Mutating an antibody Fv against bacterial ribosomal protein uL29

The starting design is an antibody Fv that sits on a mostly helical face of uL29, a protein of the bacterial large ribosomal subunit. All structures and outcomes here are computed, so treat them as plausible guesses rather than measurements.

Target: MKFKELKSKPEAELNKVLNELRDKLRELRFKVTSKQLKNLRDVRETKKTIARILTLLKQKTQELKIRNNSANDQK

Starting design: VH: QVQLQESGPGLVAPSQSLSITCTVSGFSFDFYKFNWVRQPPGKGLEWLGMIKISGRTNYNSALKSRLSISKDNSKSQVFLKMNSLHTDDTARYYCARSFGSGMTYWGQGTTVTVSS VL: DIVLTQSPASLSASVGETVTITCRASGNIRNSLAWYQQKQGKSPQLLVYYASRLADGVPSRFSGSGSGTQYSLKINSLQPDDFGSYYCQHSDDTSTFGGGTKLEIK

Computed backbone of the complex, before any changes:
């Protein structure tokens, strides 16, 4: 999954995908615990994609904070 | 670059089952949802179901009892099975990839005719 | 289940005109609405997602708007290539399409 594709999405769309990936990770962790170890690469890639989405969500929140602080400073 | 290709039986008799395979290339298959959509001749689009990133499925409630969607990540394939076919199931069947909302890539579709 | 009511069912217009197609949802869909164009004999193509975001490669004369239960697709300066059918679509755990709008040349 490419960073450009994620970066262009609204926060609501990123949260939808994040929820689906967290469900996938929960299922994969159950399989590993059940000795179905074929999925270790999938666990790593899923975690990586989640981290990218969380970084993007933080960036969007940080941009809103900077904008709000600038508005307050002008008062 | 991104391609989806449906492959199905063409002609099927009533009461039998339909199986269609969607083969996907040009992207990381594992990180997208896949939808099945059909279109009867001269009519609109009807959503059949989806398979999520996790492998969980959701179906059109009117058709749920007859539908099964699955996938094979290692082959980059999505499968549709529909049981108990009726002539009203004659349609063009599409697979489509989505990410969040919106189906960004569609196959060309495959026509299935249900007739004696 | 969400029901989408799309109107009009058919529409005739001339090249260069501006048209608007509407889609009303039976409940609040929180901008989770897409618009598709389908030309005769072709697969559907995404025009708009998340109510107002243009898909890659879609001309800016297409625009989506709306919120809550009321959504619209506007096509400015119709081109010959714009004639065909248009569908709205909502998706969350399940998905549904509107009934479609056939846009014909006058």
């Amino acid at each position: 999954m490419k960073f450009k594709e994620l970066k262009s999405k609204p926060e609501a769309e990123l949260n939808k995908v994040l929820n689906e990936l967290r469900d996938k990770l929960r299922e994969l962790r159950f399989k590993v615990t059940s000795k179905q170890l074929k999925n270790l690469r999938d666990v790593r890639e899923t975690k990586k994609t989640i981290a990218r989405i969380l970084t993007l969500l933080k960036q969007k929140t940080q941009e809103l904070k900077i904008r709000n602080n600038s508005a307050n400073d002008q008062k | 670059q991104v391609q989806l290709q449906e492959s199905g039986p063409g002609l099927v008799a009533p009461s039998q089952s339909l199986s269609i395979t969607c083969t996907v290339s040009g992207f990381s298959f594992d990180f997208y949802k896949f939808n099945w959509v059909r279109q009867p001749p001269g009519k609109g689009l009807e959503w059949l179901g989806m398979i999520k990133i996790s492998g969980r499925t959701n179906y059109n409630s009117a058709l749920k009892s007859r539908l099964s969607i699955s996938k094979d990540n290692s082959k980059s394939q999505v499968f549709l099975k529909m049981n108990s076919l009726h002539t009203d199931d004659t349609a063009r069947y599409y697979c489509a990839r989505s990410f969040g909302s919106g189906m960004t890539y569609w196959g060309q579709g495959t026509t299935v005719t249900v007739s004696s | 289940d969400i029901v989408l009511t799309q109107s009009p069912a058919s529409l005739s217009a001339s090249v260069g005109e501006t048209v608007t197609i509407t889609c009303r949802a039976s409940g609040n869909i929180r901008n989770s609405l897409a618009w598709y164009q389908q030309k005769q004999g072709k697969s559907p193509q995404l025009l708009v997602y998340y109510a107002s975001r243009l898909a890659d490669g879609v001309p800016s004369r297409f625009s989506g708007s709306g919120s809550g239960t009321q959504y619209s697709l506007k096509i400015n300066s119709l081109q010959p290539d714009d004639f065909g059918s248009y569908y709205c679509q909502h998706s969350d755990d399940t998905s549904t399409f509107g009934g479609g709008t056939k846009l014909e040349i006058k």

H: and L: mark the binder's heavy and light chains, each numbered sequentially, and unprefixed residues belong to the target. H:Phe31 rests on Met1, Leu21, Glu45 and Thr49, while H:Phe99 covers a patch around Leu6 and Val17. H:Ser101 hydrogen-bonds to Glu13, H:Lys33 and H:Arg97 form salt bridges with Glu20 and Glu5 respectively, and L:Tyr50 lies over Pro10. Each variant is made from the template, meaning the best design so far, and compared with it.

1. If L:Tyr50His is made, the binder is predicted to bind about equally well. The smaller ring in CDR-L2 loses Ala12 but still lies against Pro10 and Glu13, which apparently suffices. The template keeps tyrosine.

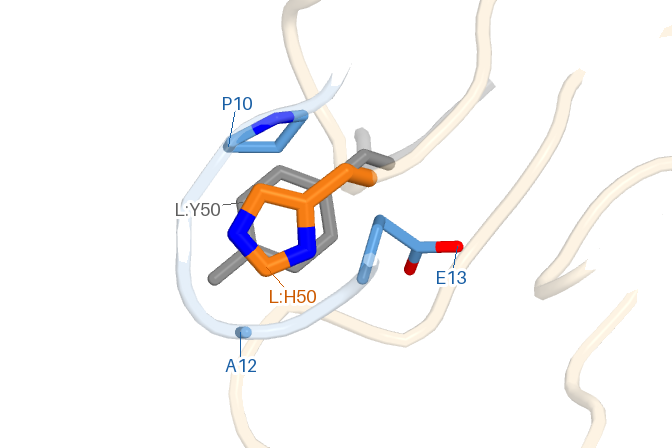
L:Tyr50His beside Pro10, Ala12 and Glu13, with the old side chain gray, the new one orange and target residues blue. Each close-up shows one of several predicted models, with close polar atoms joined by dashes; a bond that most other predictions lack is treated as absent in the text.

2. After H:Ser54Gly, H:Phe99Trp and L:Arg53Lys, the binder is expected to bind tighter. The larger CDR-H3 ring leaves Glu5 and reaches Glu13 and Leu14. Glycine gives up most of serine's packing on Asp23 and Lys24, its neighbour H:Ile53 gains a backbone hydrogen bond to Glu20, and lysine stays on Pro10. Fuller hydrophobic packing may outweigh the bonds to Glu5 lost by H:Tyr32 and H:Arg97, though no mutation is tested alone. All three enter the template.

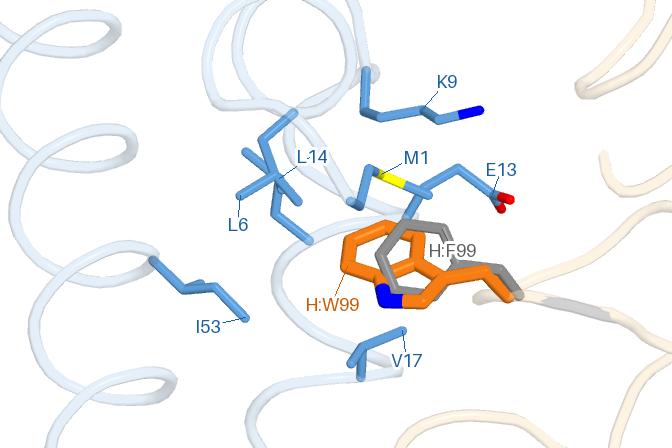
H:Phe99Trp among target Met1, Leu6, Lys9, Glu13, Leu14, Val17 and Ile53.

3. The prediction for H:Gly54Arg with H:Ser101Gly is strongly affinity-reducing. No reliable pose emerges. Arginine would put bulk and positive charge near Lys24, and glycine removes the hydroxyl that bonds to Glu13, so either could contribute.

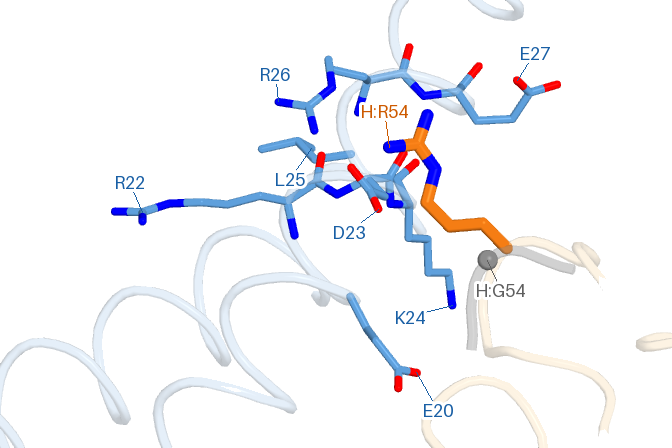
H:Gly54Arg laid onto the template's pose, near Glu20, Asp23, Lys24 and Glu27.

4. Set against the template, the variant with L:Tyr49Arg and L:Asp56Asn shows far inferior predicted binding. Asparagine removes a negative charge near Glu5, but arginine replaces a framework ring resting on Lys9 with a like charge. Repulsion is only a guess, since the variant cannot be placed with confidence.

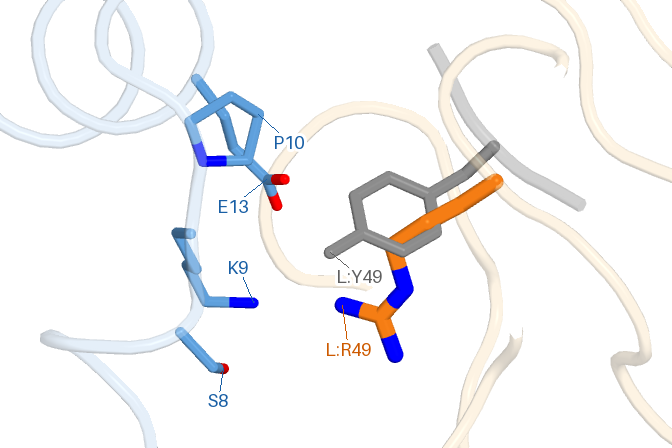
L:Tyr49Arg with Ser8, Lys9, Pro10 and Glu13.

5. The H:Ser101Gly variant is predicted to bind much worse. This CDR-H3 position keeps its backbone hydrogen bond to Glu13 but loses the side-chain one. In this template the serine seems important, and new contacts from H:Phe31 to Thr49 and H:Tyr32 to Glu5 do not compensate.

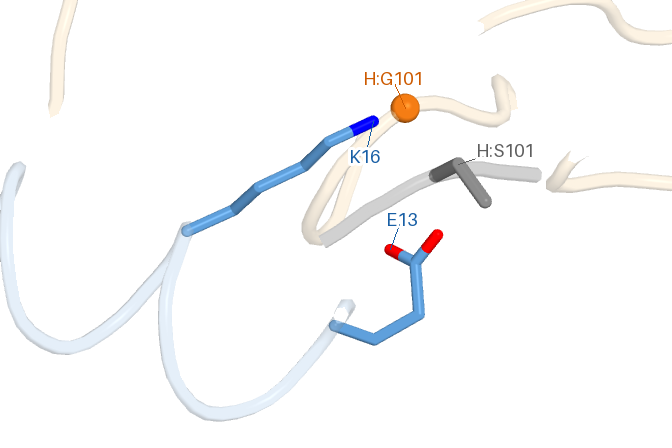
H:Ser101Gly beside Glu13 and Lys16.

6. Modelling suggests that H:Asp30Thr enhances recognition of the target. The CDR-H1 aspartate sits close to Asp42, another negative charge. Threonine keeps the backbone bond to Lys24 and adds hydrogen bonds to Lys24 and Asp42, plausibly turning repulsion into attraction. It joins the template.

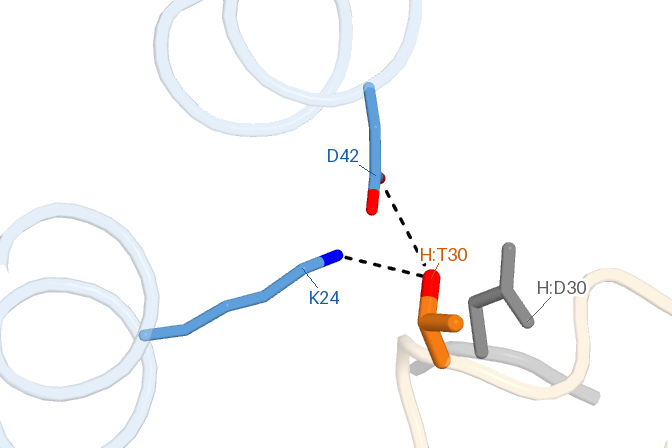
H:Asp30Thr beside Lys24 and Asp42.

7. If H:Thr30Gln, H:Tyr32Asn and H:Ser101Glu are made, the binder is expected to bind far worse. They replace the threonine bonded to Lys24 and Asp42, remove a ring from Met1 and bring an acid toward Glu13. Without a dependable pose, the blame cannot be divided.

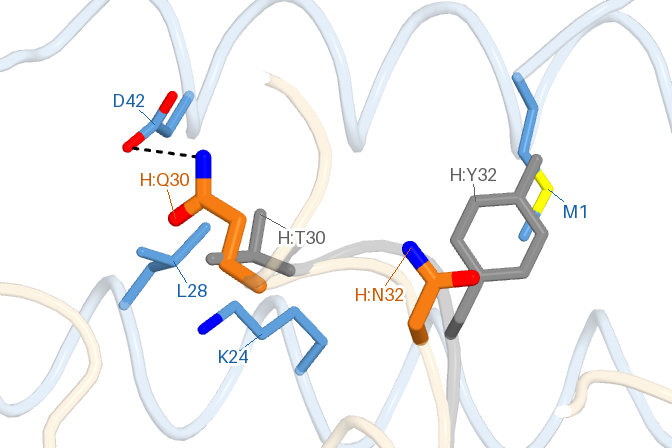
H:Thr30Gln and H:Tyr32Asn with Met1, Lys24, Leu28 and Asp42.

8. After L:Tyr50Arg, predicted binding is much looser. Although arginine might seem a good partner for Glu13, no convincing pose results. Since histidine is tolerated, the surface around Pro10 probably prefers a ring to a long, charged chain.

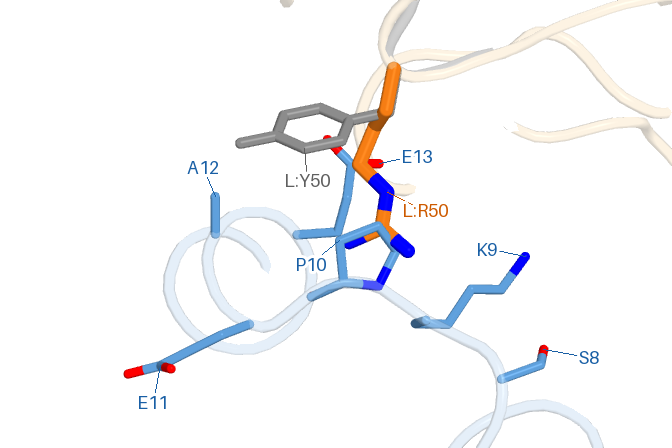
L:Tyr50Arg laid onto the template's pose, near Lys9, Pro10, Ala12 and Glu13.

9. H:Ser101Ile with L:Tyr49Phe is computed to be strongly affinity-reducing. Isoleucine keeps the backbone bond to Glu13 but offers hydrocarbon in place of a hydroxyl. The ring at L:49 shifts from Lys9 to Pro10 and Glu13, and L:Tyr50 loses Glu13. Crowding a carboxylate with nonpolar groups may be the cost.

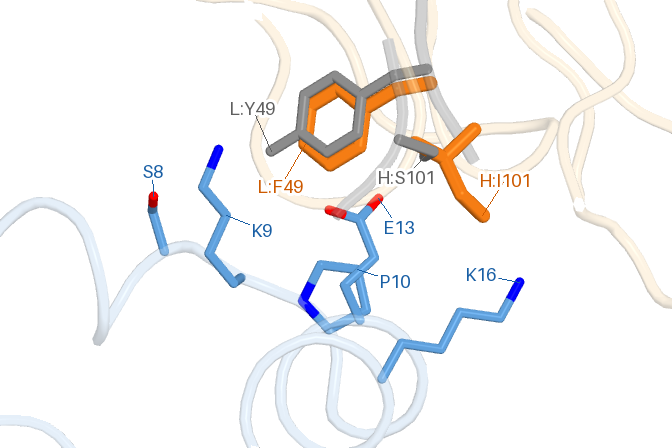
L:Tyr49Phe and H:Ser101Ile with Ser8, Lys9, Pro10, Glu13 and Lys16.

10. Compared with the template, L:Ser32Ala gives practically indistinguishable predicted binding. This CDR-L1 serine only grazes Lys16, and alanine makes no lasting contact, so little seems at stake. Serine stays.

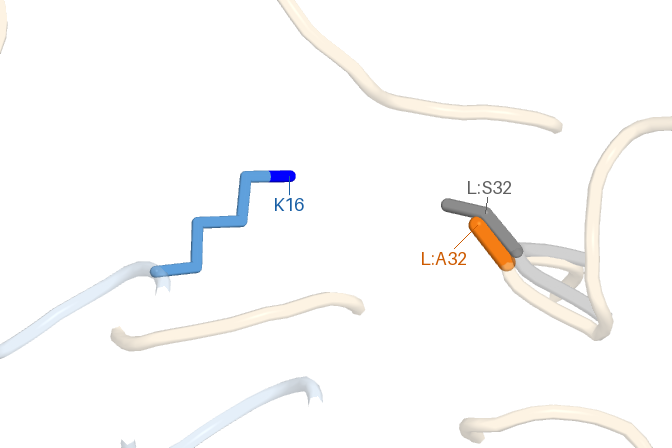
L:Ser32Ala near Lys16.

11. The variant with H:Lys33Ser and H:Thr104Asp is predicted to bind better. In CDR-H1, a salt bridge to Glu20 becomes a hydrogen bond, and H:Gly100 gains a backbone bond to Lys16. The shorter side chain may let the loops settle closer. Neither residue at H:104 steadily touches the target, but an indirect effect on CDR-H3 is possible. Both mutations are carried forward.

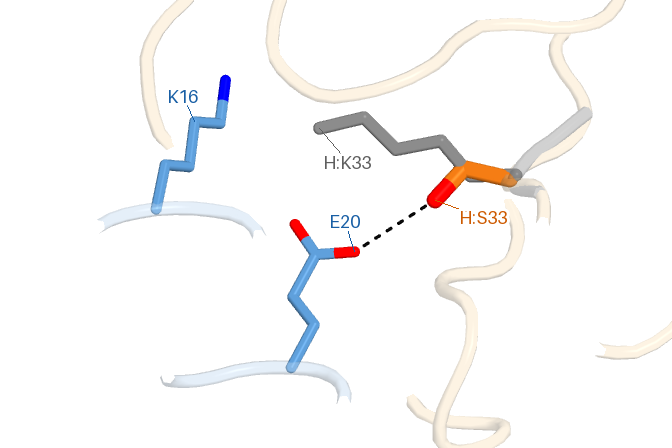
H:Lys33Ser beside Lys16 and Glu20.

12. Modelling suggests that L:Thr94Ile has little effect on recognition. Neither side chain at this CDR-L3 position holds a contact with the target, and the template is unchanged.

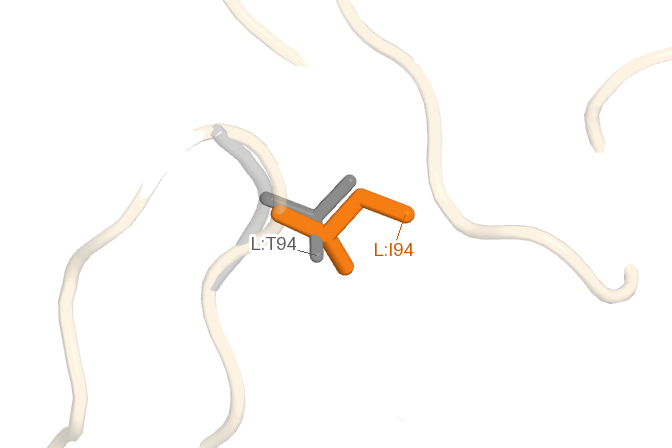
L:Thr94Ile, with no target residue close enough to draw.

13. If H:Ser101Gly is made on the present template, the binder is predicted to bind about equally well. Both hydrogen bonds to Glu13 go, as does L:Tyr50's packing there, yet the large penalty of variant 5 is absent. The mutations adopted since may make this anchor less necessary, though the contacts do not settle why. Serine is retained.

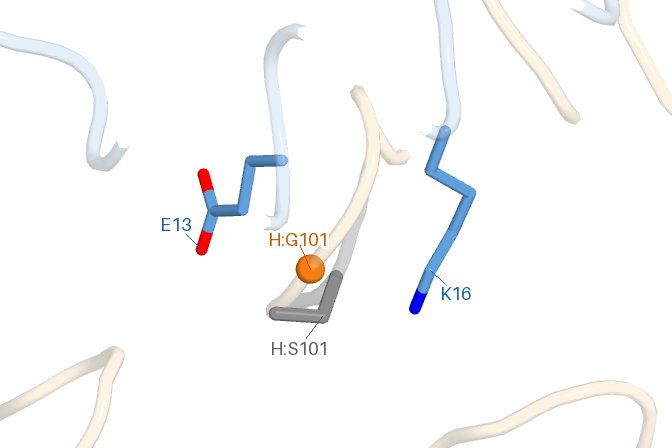
H:Ser101Gly with Glu13 and Lys16.

14. After H:Phe31Trp, the binder is expected to bind more loosely. Tryptophan keeps Leu21 and Thr49 but loses Glu45 and Thr46, and neighbouring H:Thr30 loses its bond to Asp42. The bigger ring apparently fits this site less well.

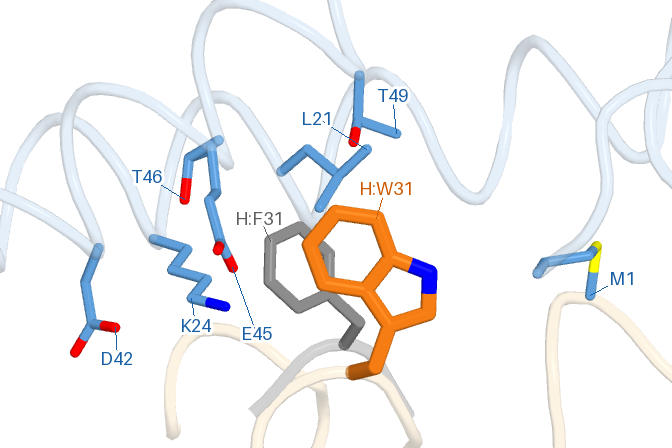
H:Phe31Trp among Leu21, Asp42, Glu45, Thr46 and Thr49.

15. The prediction for H:Ser33Val, H:Ile53Ala and L:Tyr49Arg together is strongly affinity-reducing. Valine loses the hydrogen bond to Glu20, alanine in CDR-H2 keeps Lys24 but no longer reaches Glu20 or Leu21, and arginine trades packing on Pro10 for a position near the like-charged Lys9. H:Trp99 also loses Leu14, so the damage looks widespread.

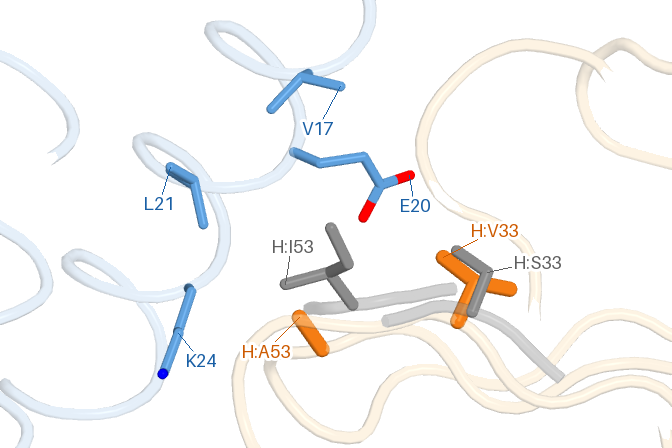
H:Ile53Ala and H:Ser33Val with Val17, Glu20, Leu21 and Lys24.

16. Set against the template, H:Ser101Gly with L:Thr94Ile is about level in predicted binding. Glycine only brushes Glu13, and isoleucine stays out of contact. L:Tyr49 takes over packing on Glu13 from L:Tyr50, and L:Ser91 gains a backbone bond to Lys16, perhaps offsetting the loss. Neither mutation is kept.

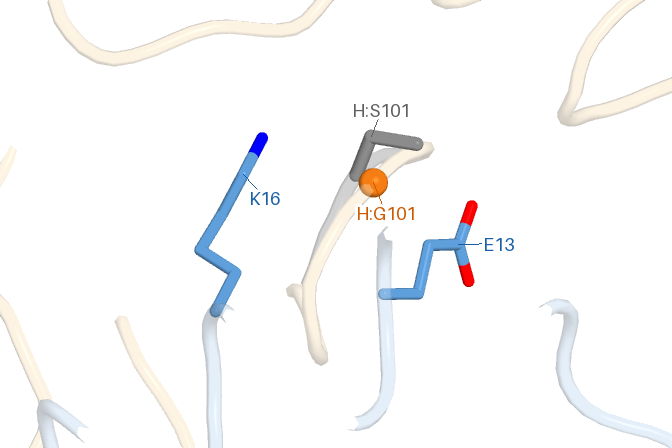
H:Ser101Gly near Glu13 and Lys16.

17. The variant with H:Phe31Ser and L:Tyr50Ser is predicted to bind worse. H:Ser31 holds none of the ring's contacts, and H:Thr30 loses its side-chain bonds to Lys24 and Asp42. L:Ser50 still touches Pro10 and hydrogen-bonds to Glu13. The heavy-chain losses look larger, but the two effects are not separated.

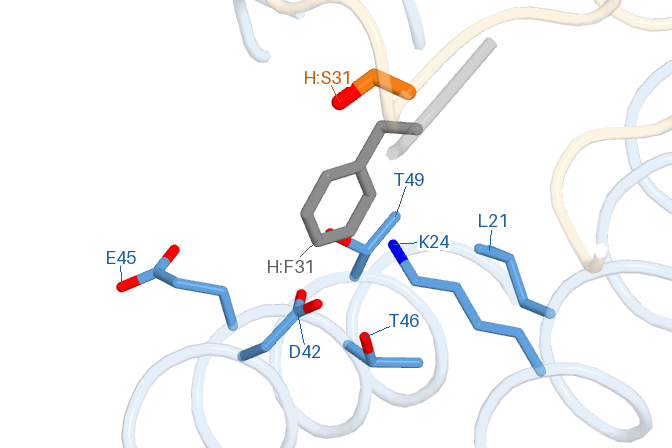
H:Phe31Ser among Leu21, Lys24, Asp42, Glu45, Thr46 and Thr49.

18. Modelling suggests that H:Gly54Gln with L:Tyr50Asp hinders recognition. Glutamine adds packing against Glu20, Asp23 and Lys24, but aspartate replaces a well-seated ring with a negative charge beside Glu13, and H:Gly100 loses its bond to Lys16. Those costs probably outweigh any gain.

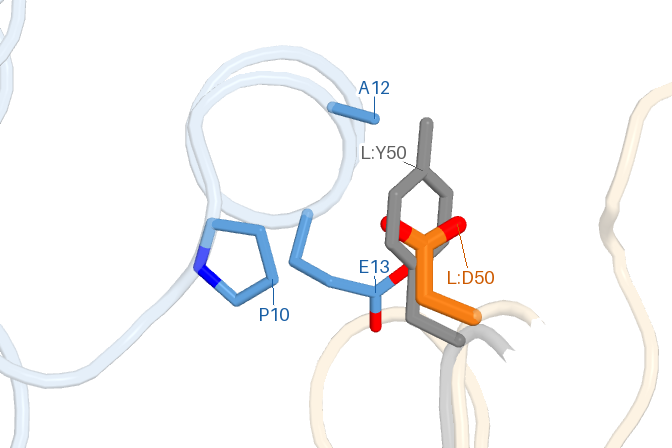
L:Tyr50Asp beside Pro10, Ala12 and Glu13.

The best design is variant 11, carrying H:Asp30Thr, H:Lys33Ser, H:Ser54Gly, H:Phe99Trp, H:Thr104Asp and L:Arg53Lys. It is predicted to bind far better than the start, with a confidently modelled interface.

Final design: VH: QVQLQESGPGLVAPSQSLSITCTVSGFSFTFYSFNWVRQPPGKGLEWLGMIKIGGRTNYNSALKSRLSISKDNSKSQVFLKMNSLHTDDTARYYCARSWGSGMDYWGQGTTVTVSS VL: DIVLTQSPASLSASVGETVTITCRASGNIRNSLAWYQQKQGKSPQLLVYYASKLADGVPSRFSGSGSGTQYSLKINSLQPDDFGSYYCQHSDDTSTFGGGTKLEIK

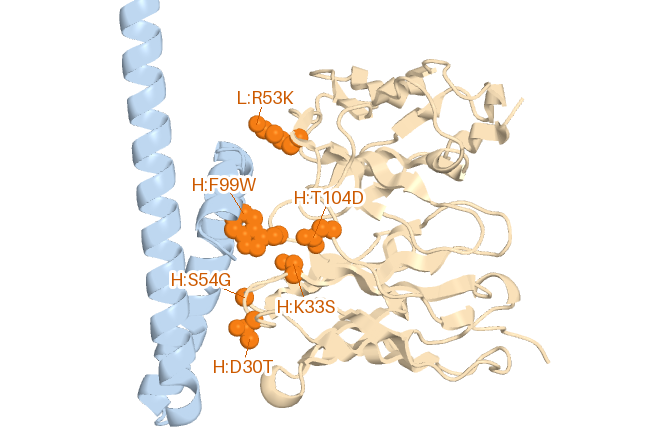
The final complex, with the target pale blue, the binder pale orange and side chains that differ from the start as orange spheres.

For this target, the predictions favor rings sized to their sites. H:Trp99 covers the largely hydrophobic patch of target Met1, Leu6, Lys9, Leu14, Val17 and Ile53. Phenylalanine suits H:31 better than tryptophan, with H:Ile53 sharing Leu21, and tyrosine or histidine at L:50 covers Pro10.

Around those rings, they favor small hydroxyl side chains facing the target's acids: H:Thr30 at Asp42, H:Ser33 at Glu20 and H:Ser101 at Glu13. The last can give way to glycine in the final background, though not in the earlier one tested. H:Trp99, H:Ser33 and H:Gly54 each arrive with other mutations, so their individual value is inferred.

The predictions argue against an acid next to Asp42 and against arginine at L:50. Less directly, through combined mutations, they also disfavor acids or a bulky aliphatic group against Glu13, arginine near Lys9 or Lys24, and trimming the side chains that cover Leu21.